A nanobody against an excisionase-family DNA-binding protein

The surface covered by this nanobody combines nonpolar side chains with exposed backbone, spread over helices, a loop and the C-terminal tail. It belongs to an excisionase-family DNA binding domain-containing protein from Actinomycetes.

Target sequence: MDVPDLPTVLDLPAAATLLGIGRTKAYELVRDDAWPTPIIRLGKLIKVPTRPLLDLLEGRVGPAA

Starting nanobody: QWQLVESGGGLVQAGGSLRLSCTASGFTGRIVREGWYRQTAGNEREWVAFIIPGIVTRYADSVKGRFTISRDNAKNTVYLQMNSLKPEDTAVYYCATLTLRSVGSGDEGYYWGQGTPVTVSS

Folding the sequences together gives this model.
Amino acid sequence: MDVPDLPTVLDLPAAATLLGIGRTKAYELVRDDAWPTPIIRLGKLIKVPTRPLLDLLEGRVGPAA
Amino acid sequence: QWQLVESGGGLVQAGGSLRLSCTASGFTGRIVREGWYRQTAGNEREWVAFIIPGIVTRYADSVKGRFTISRDNAKNTVYLQMNSLKPEDTAVYYCATLTLRSVGSGDEGYYWGQGTPVTVSS
């Protein structure tokens, strides 16, 4: 499934919204090295690639599914 | 190398319960998603539930309210508690894991167990 209206990378608050968690929880996960997808650190900025995050949330993943 | 081992399947009467387990042994990477799938003869595998530890659980509509997924981080084990079982739940149940290094690899990033059969009789 395409992601027609999301940018290629997200800031952390937007990624948190997509996961259905609060901003505080999102920053805790990053701080504790527990965020569930790759992240990009650019100085103080945290960027979250969109595609891996959406793939994490899809329920139909699997061989021949 | 590491492996996924399912257990807990068997024969149960309708209305009964089973608890499936999936343990990752020898695993050295960080697991970011674990799920359960099931397959009946002649059909494609059907997604049942997944857990993203510490973040979210999700269920297929056909099992909501009857099945519960959970994880014991100390044992590196995920469970599927199946209650109010119906004959339609009869299938081979597979666990599947996705690691941080494999996120974004599509279907090729998932690691699968060999399956545990569940039979629900009338």

Numbering is sequential along each chain and follows no antibody scheme. All structures and effects on binding are computed, so they are plausible estimates rather than measurements.

At the start, Arg30 and Arg33 of the binder's CDR1 hydrogen-bond to the target backbone, the former at Asp33 and Trp35, the latter at Leu56 and Glu58. CDR2 covers target Leu29, Pro36, Leu56, Leu57 and Gly59, while CDR3 meets target Thr37, Pro38, Pro52 and Val61. Framework aromatics lie along the tail. Each variant is made from the best design so far, called the incumbent, and every replacement is in the binder.

1. Predicted binding with methionine in place of Val32 and valine in place of Arg33 is reduced. In the incumbent, these CDR1 residues rest on target Pro36 and bond to the backbone of target Leu56 and Glu58, respectively. The variant cannot be placed reliably. Losing arginine's hydrogen-bond donors is a plausible cause, but the methionine may share the blame.

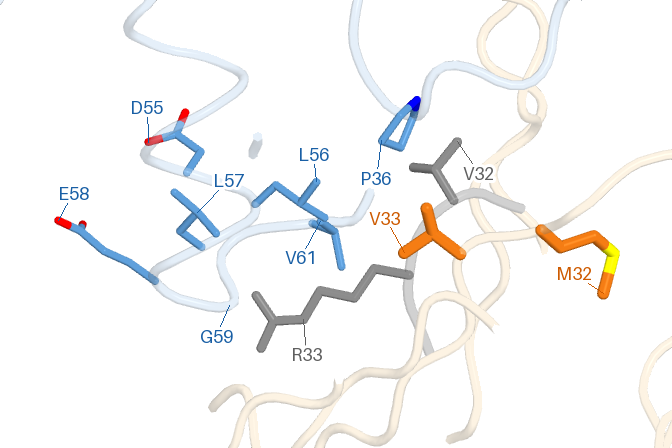
Methionine in place of Val32 and valine in place of Arg33, with old side chains gray, new ones orange, and target residues including Pro36, Leu56 and Glu58 blue. Throughout, dashed lines are the polar contacts of just the one model drawn; a bond that most other predictions lack is treated as absent in the text.

2. Consider leucine in place of Gly104 and histidine in place of Tyr110. The pair is predicted to hurt binding. In the incumbent's CDR3, Gly104 grazes target Pro52 and Asp55, and Tyr110 lies against target Val61. No dependable complex emerges for the variant, so crowding by leucine cannot be distinguished from a poorer fit to the tail.

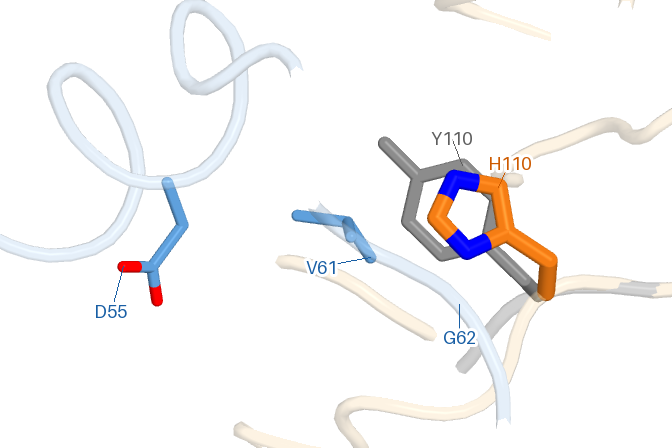
Histidine in place of Tyr110, with the variant laid onto the earlier pose beside target Asp55, Val61 and Gly62.

3. The expected consequence of serine in place of Val103 and isoleucine in place of Glu108 is strengthened binding. Val103 in CDR3 touches target Pro38 and Pro52; serine instead hydrogen-bonds to target Asp33 and the Trp35 backbone, and lies against target Ile39, pairing backbone to backbone. Isoleucine covers target Pro38, whereas the glutamate has no lasting partner. Polar and nonpolar tasks seem better divided, though neither replacement can be credited alone. Both are carried forward.

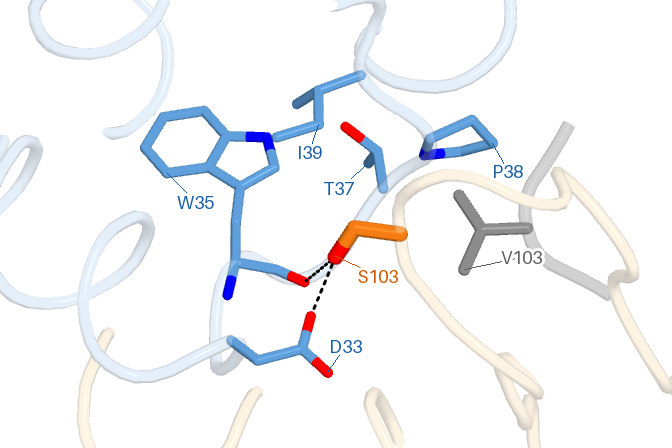
Serine in place of Val103, with the old binder laid onto the new pose near target Asp33, Trp35, Pro38 and Ile39.

4. If histidine is introduced in place of Tyr110 alone, the predicted verdict is impairment. Tyrosine lies on target Val61 and Gly62, but histidine finds no stable contact, and binder Ser103 loses its bond to target Asp33. The smaller, more polar ring apparently fails to hold the tail in this setting. Tyrosine stays.

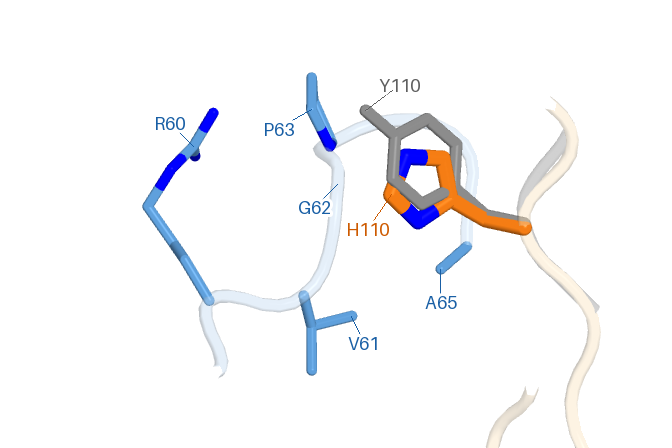
Histidine in place of Tyr110, beside target Arg60 through Pro63 and Ala65.

5. Modelled binding with glutamate in place of Asp107 is essentially unchanged. Neither acid at this CDR3 position engages the target steadily. The bond from binder Ser103 to target Asp33 disappears here too, which suggests that its loss alone does not explain the preceding result. The incumbent stands.

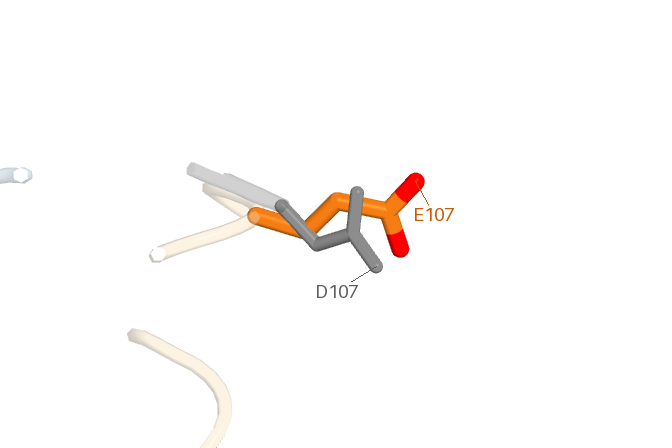
Glutamate in place of Asp107, with no target residue close enough to be drawn.

6. Take isoleucine in place of Pro53. It is predicted to help binding greatly. The CDR2 proline has no regular partner, whereas isoleucine settles on target Leu29 and Pro36. Its neighbours adjust: binder Ile52 and Val56 reach target Leu19, binder Phe50 meets target Glu58, and binder Ile55 gives up target Leu29 and Pro36. A branched hydrocarbon, perhaps aided by release of proline's backbone constraint, seems to seat the loop more fully on this nonpolar patch. The variant becomes the incumbent.

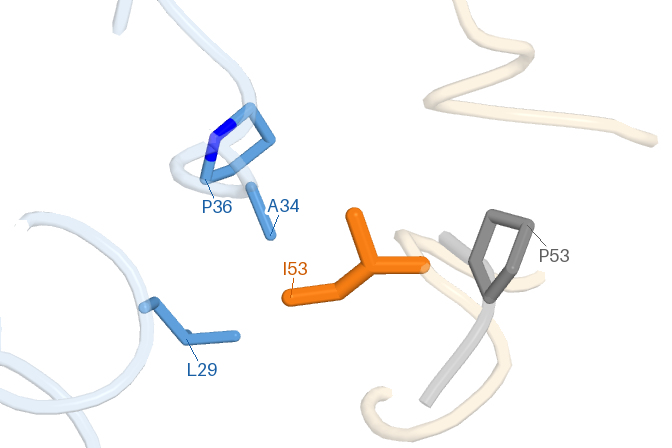
Isoleucine in place of Pro53, with target Leu29, Ala34 and Pro36.

7. The computed consequence of threonine in place of Leu98 is stronger binding. Leucine, near the base of CDR3, only brushes target Leu56. Threonine makes no persistent contact, and binder Phe50 leaves target Glu58. The contacts do not explain the gain, although a smaller, more polar residue might suit the loop's own conformation. Threonine is kept.

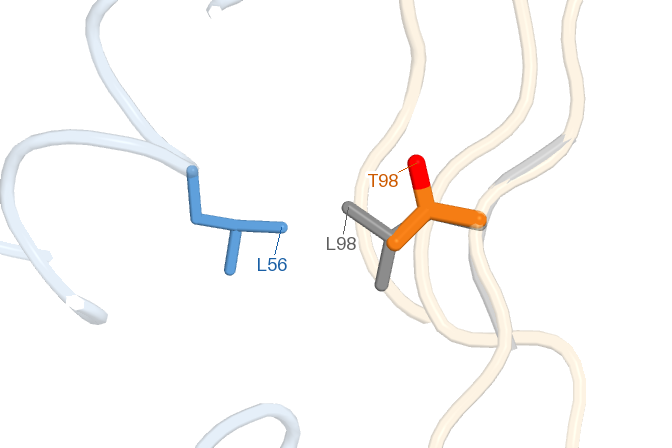
Threonine in place of Leu98, with target Leu56.

8. If serine is put in place of Gly106, the expected verdict is no change. Glycine in CDR3 skims target Pro38, while serine rests against it, and binder Ser103 adds a backbone-mediated hydrogen bond to target Asp33. Extra contacts need not bring a predicted advantage, and the incumbent remains.

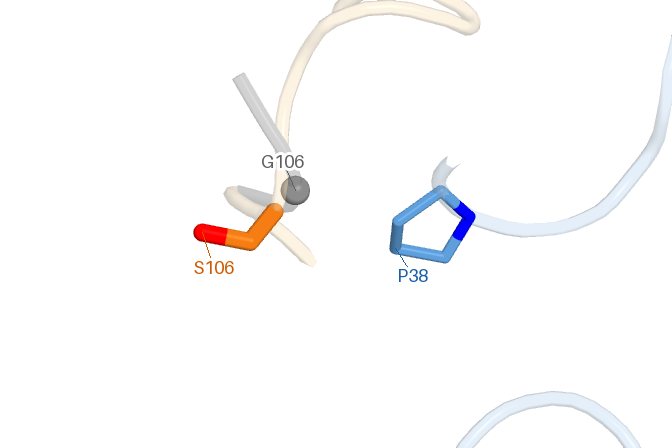
Serine in place of Gly106, with target Pro38.

9. Predicted binding with glutamate in place of Arg101 and histidine in place of Tyr110 is about the same. Binder position 101 stays off the target with either charge. Histidine lacks tyrosine's backbone pairing with target Ala65, but keeps contact with target Val61 and Gly62 and bonds to the latter's backbone. This continued hold on the tail may explain the difference from variant 4. Neither replacement is adopted.

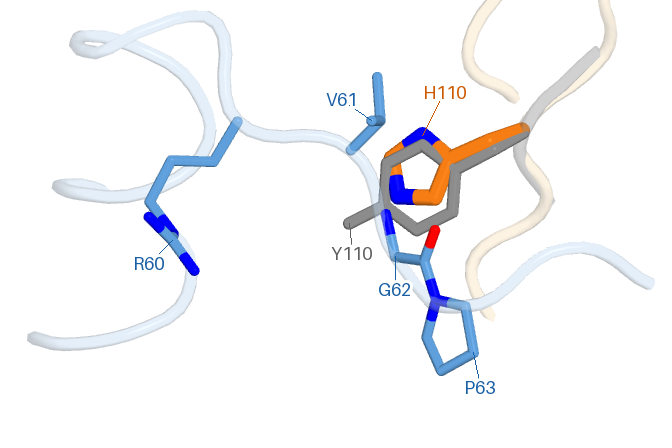
Histidine in place of Tyr110, with target Arg60 through Pro63.

10. Consider lysine in place of Arg33. It makes little difference to predicted binding. In the incumbent, arginine bonds to the backbone of target Asp55, Leu56 and Arg60 and leans on target Leu56 and Gly59. Lysine bonds to the backbone of target Leu56 and Glu58 and still lies along that leucine. Either long, positive side chain seems able to serve the carbonyls at this helix end. Arginine is retained.

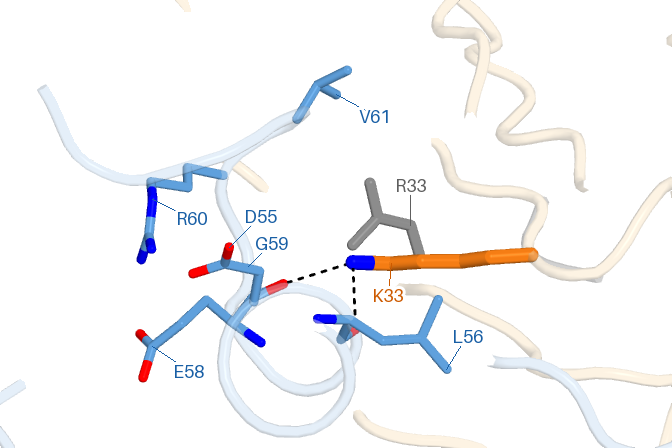
Lysine in place of Arg33, with target residues including Asp55, Leu56, Glu58 and Arg60.

11. The modelled consequence of methionine in place of Ile53 is weakened binding. Methionine keeps target Pro36 but misses target Leu29, and binder Val56 parts from target Leu19. New contacts from binder Phe50 and Ile52, to target Glu58 and Leu57 respectively, do not compensate. Shape appears to matter as well as hydrophobicity, and the branched isoleucine stays.

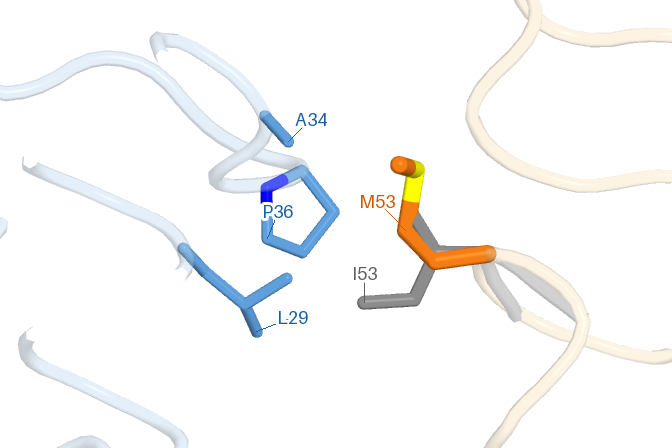
Methionine in place of Ile53, with target Leu29, Ala34 and Pro36.

12. If leucine is introduced in place of Val56, the computed verdict is impairment. Both side chains reach target Leu19 from CDR2, but with leucine present, binder Ile52 no longer does. The larger residue may displace its neighbour from a shared surface. Valine remains.

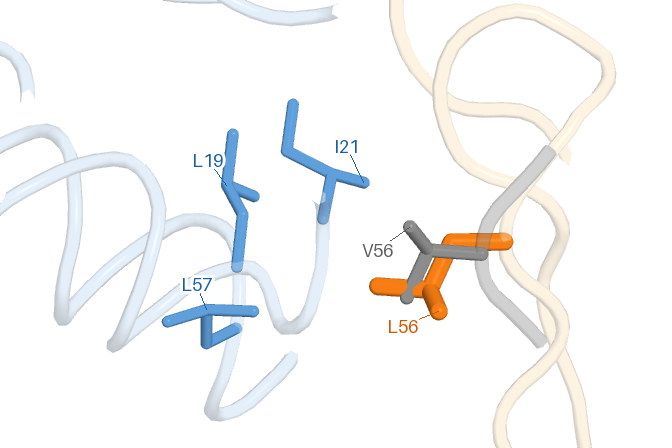
Leucine in place of Val56, with target Leu19, Ile21 and Leu57.

13. Expected binding with isoleucine in place of Arg33 is sharply reduced. Arginine's bonds to the backbone of target Asp55, Leu56 and Arg60 are beyond any hydrocarbon side chain, and no trustworthy bound arrangement is found. Together with the tolerated lysine and the unfavorable valine-containing pair, this suggests a need for a long, positive donor. The incumbent is kept.

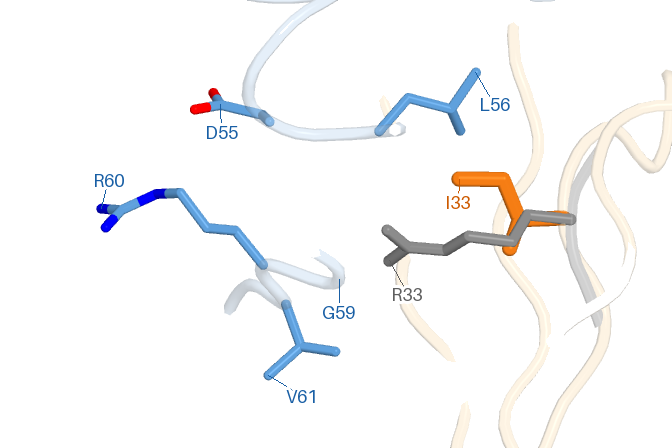
Isoleucine in place of Arg33, with the variant laid onto the earlier pose near target Asp55, Leu56 and Gly59 through Val61.

14. Take aspartate in place of Tyr110. It leaves modelled binding much as it was. The backbone pairing with target Ala65 goes, but aspartate still touches target Val61 and bonds to the backbone of target Gly62. An aromatic ring seems dispensable when the tail is held another way. The incumbent is unchanged.

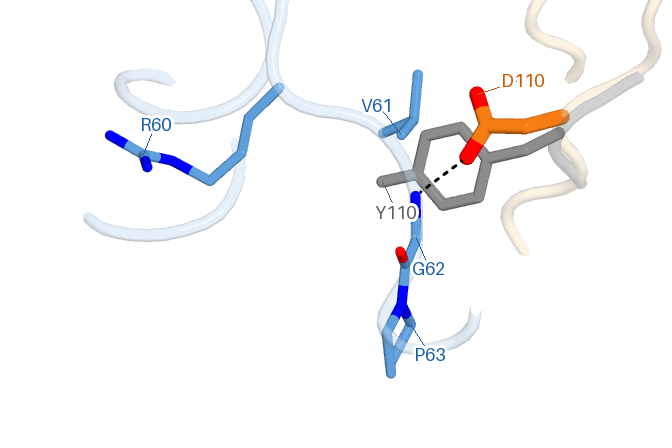
Aspartate in place of Tyr110, with target Arg60 through Pro63.

15. The predicted consequence of aspartate in place of Ile55 is weaker binding. The CDR2 isoleucine only grazes target Ile21 and Lys25, and aspartate merely brushes that lysine despite their opposite charges. Elsewhere, binder Val56 loses target Leu19 and binder Tyr37 loses target Gly59. A charge beside the nonpolar patch may disturb how the binder sits. Isoleucine is retained.

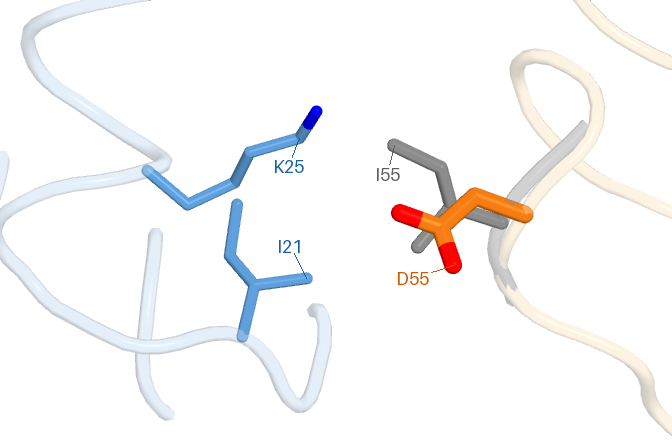
Aspartate in place of Ile55, with target Ile21 and Lys25.

16. If leucine is put in place of Ile52 and histidine in place of Ser103, the expected verdict is severe impairment. Isoleucine spans target Leu19, Pro36 and Leu56, of which leucine keeps only the last. Histidine forfeits serine's hold on target Asp33 and Ile39. Binder Arg33, Val56 and Ile108 also lose target Asp55, Leu19 and Pro38, respectively. The disturbance reaches every CDR and cannot be assigned to either replacement alone. Both are discarded.

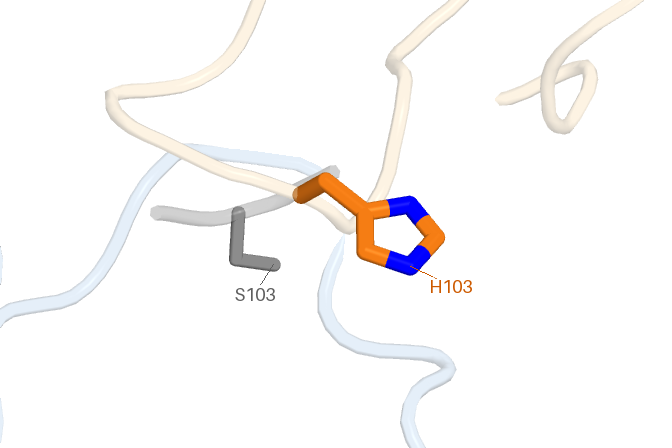
Histidine in place of Ser103, with the old binder laid onto the new pose and no target residue near enough to be drawn.

17. Computed binding with glutamate in place of Leu100 is reduced. Leucine in CDR3 covers target Thr37 and Pro38, while glutamate only skims the stretch from target Trp35 to Pro38. Binder Ser103 separates from target Ile39, and binder Arg30 loses its bond to the backbone of target Asp33. The cost of burying a carboxylate probably loosens the fit along this loop. Leucine stays.

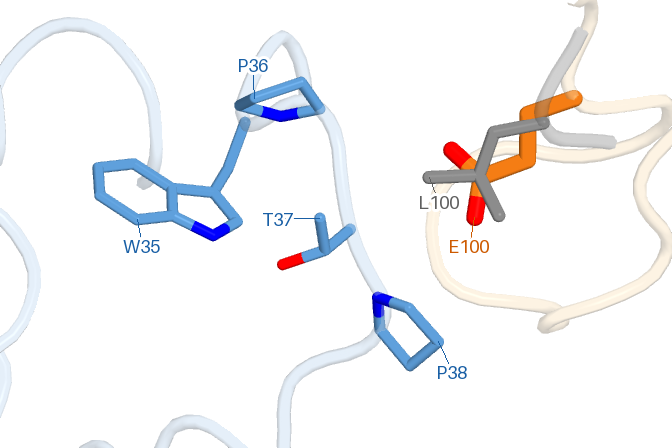
Glutamate in place of Leu100, with target Trp35 through Pro38.

18. Consider serine in place of Tyr110. It does not appreciably change predicted binding. Serine gives up tyrosine's packing against target Val61 and Gly62 and its pairing with target Ala65, yet bonds to the backbone of target Gly62, as the other tolerated replacements here do. Binder Phe50 also regains target Glu58. The exchange appears roughly even, and the incumbent stands.

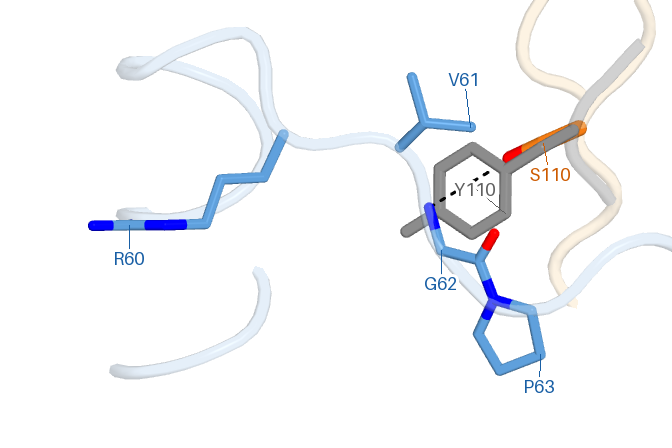
Serine in place of Tyr110, with target Arg60 through Pro63.

19. The expected consequence of glutamate in place of Arg101 and proline in place of Gly106 is preserved binding. Binder position 101 again has no steady partner, and proline, like glycine, makes only glancing contact with target Pro38. These peripheral CDR3 sites seem to accept charge reversal and stiffening together. Neither replacement is carried forward.

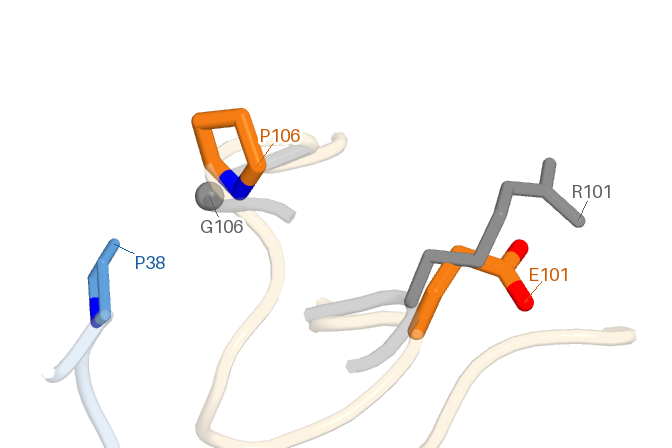
Glutamate in place of Arg101 and proline in place of Gly106, with target Pro38.

The best design overall is variant 7, with isoleucine in place of Pro53, threonine in place of Leu98, serine in place of Val103 and isoleucine in place of Glu108. Its interface is modelled with confidence, and its predicted binding is far better than that of the starting nanobody.

Final nanobody: QWQLVESGGGLVQAGGSLRLSCTASGFTGRIVREGWYRQTAGNEREWVAFIIIGIVTRYADSVKGRFTISRDNAKNTVYLQMNSLKPEDTAVYYCATTTLRSSGSGDIGYYWGQGTPVTVSS

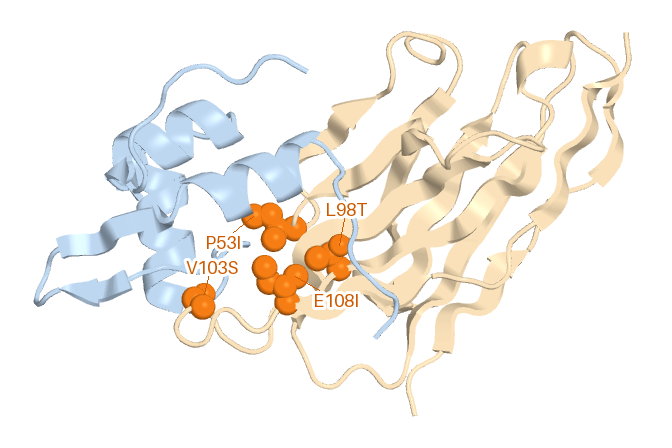
The whole final complex, with the target pale blue, the binder pale orange and side chains that differ from the start as orange spheres.

The predictions favor a binder that fits the target's nonpolar patch closely while satisfying the exposed backbone around it. In CDR2, branched Ile52, Ile53 and Val56 together cover target Leu19, Leu29, Pro36 and Leu56, with Ile53 giving the clearest single gain. Binder position 33 calls for arginine or lysine to meet the carbonyls around target Leu56. Binder Arg30 bonds to the target backbone from Asp33 to Trp35, although no variant tests its importance.

In CDR3, the favored arrangement places nonpolar Leu100 and Ile108 over target Pro38 and small, polar Ser103 beside target Asp33 and Ile39; the benefit of Ser103 and Ile108 is seen only as a pair. Threonine is preferred to leucine at binder position 98, for reasons the contacts leave open. Binder positions 101, 106 and 107 tolerate the replacements tried, as does position 110 when contact with the tail survives.

The predictions disfavor a hydrocarbon at binder position 33, acids at 55 or 100, methionine at 53, leucine at 56, and leucine at 52 combined with histidine at 103. On this surface, even a conservative nonpolar replacement can cost a neighbour its contact.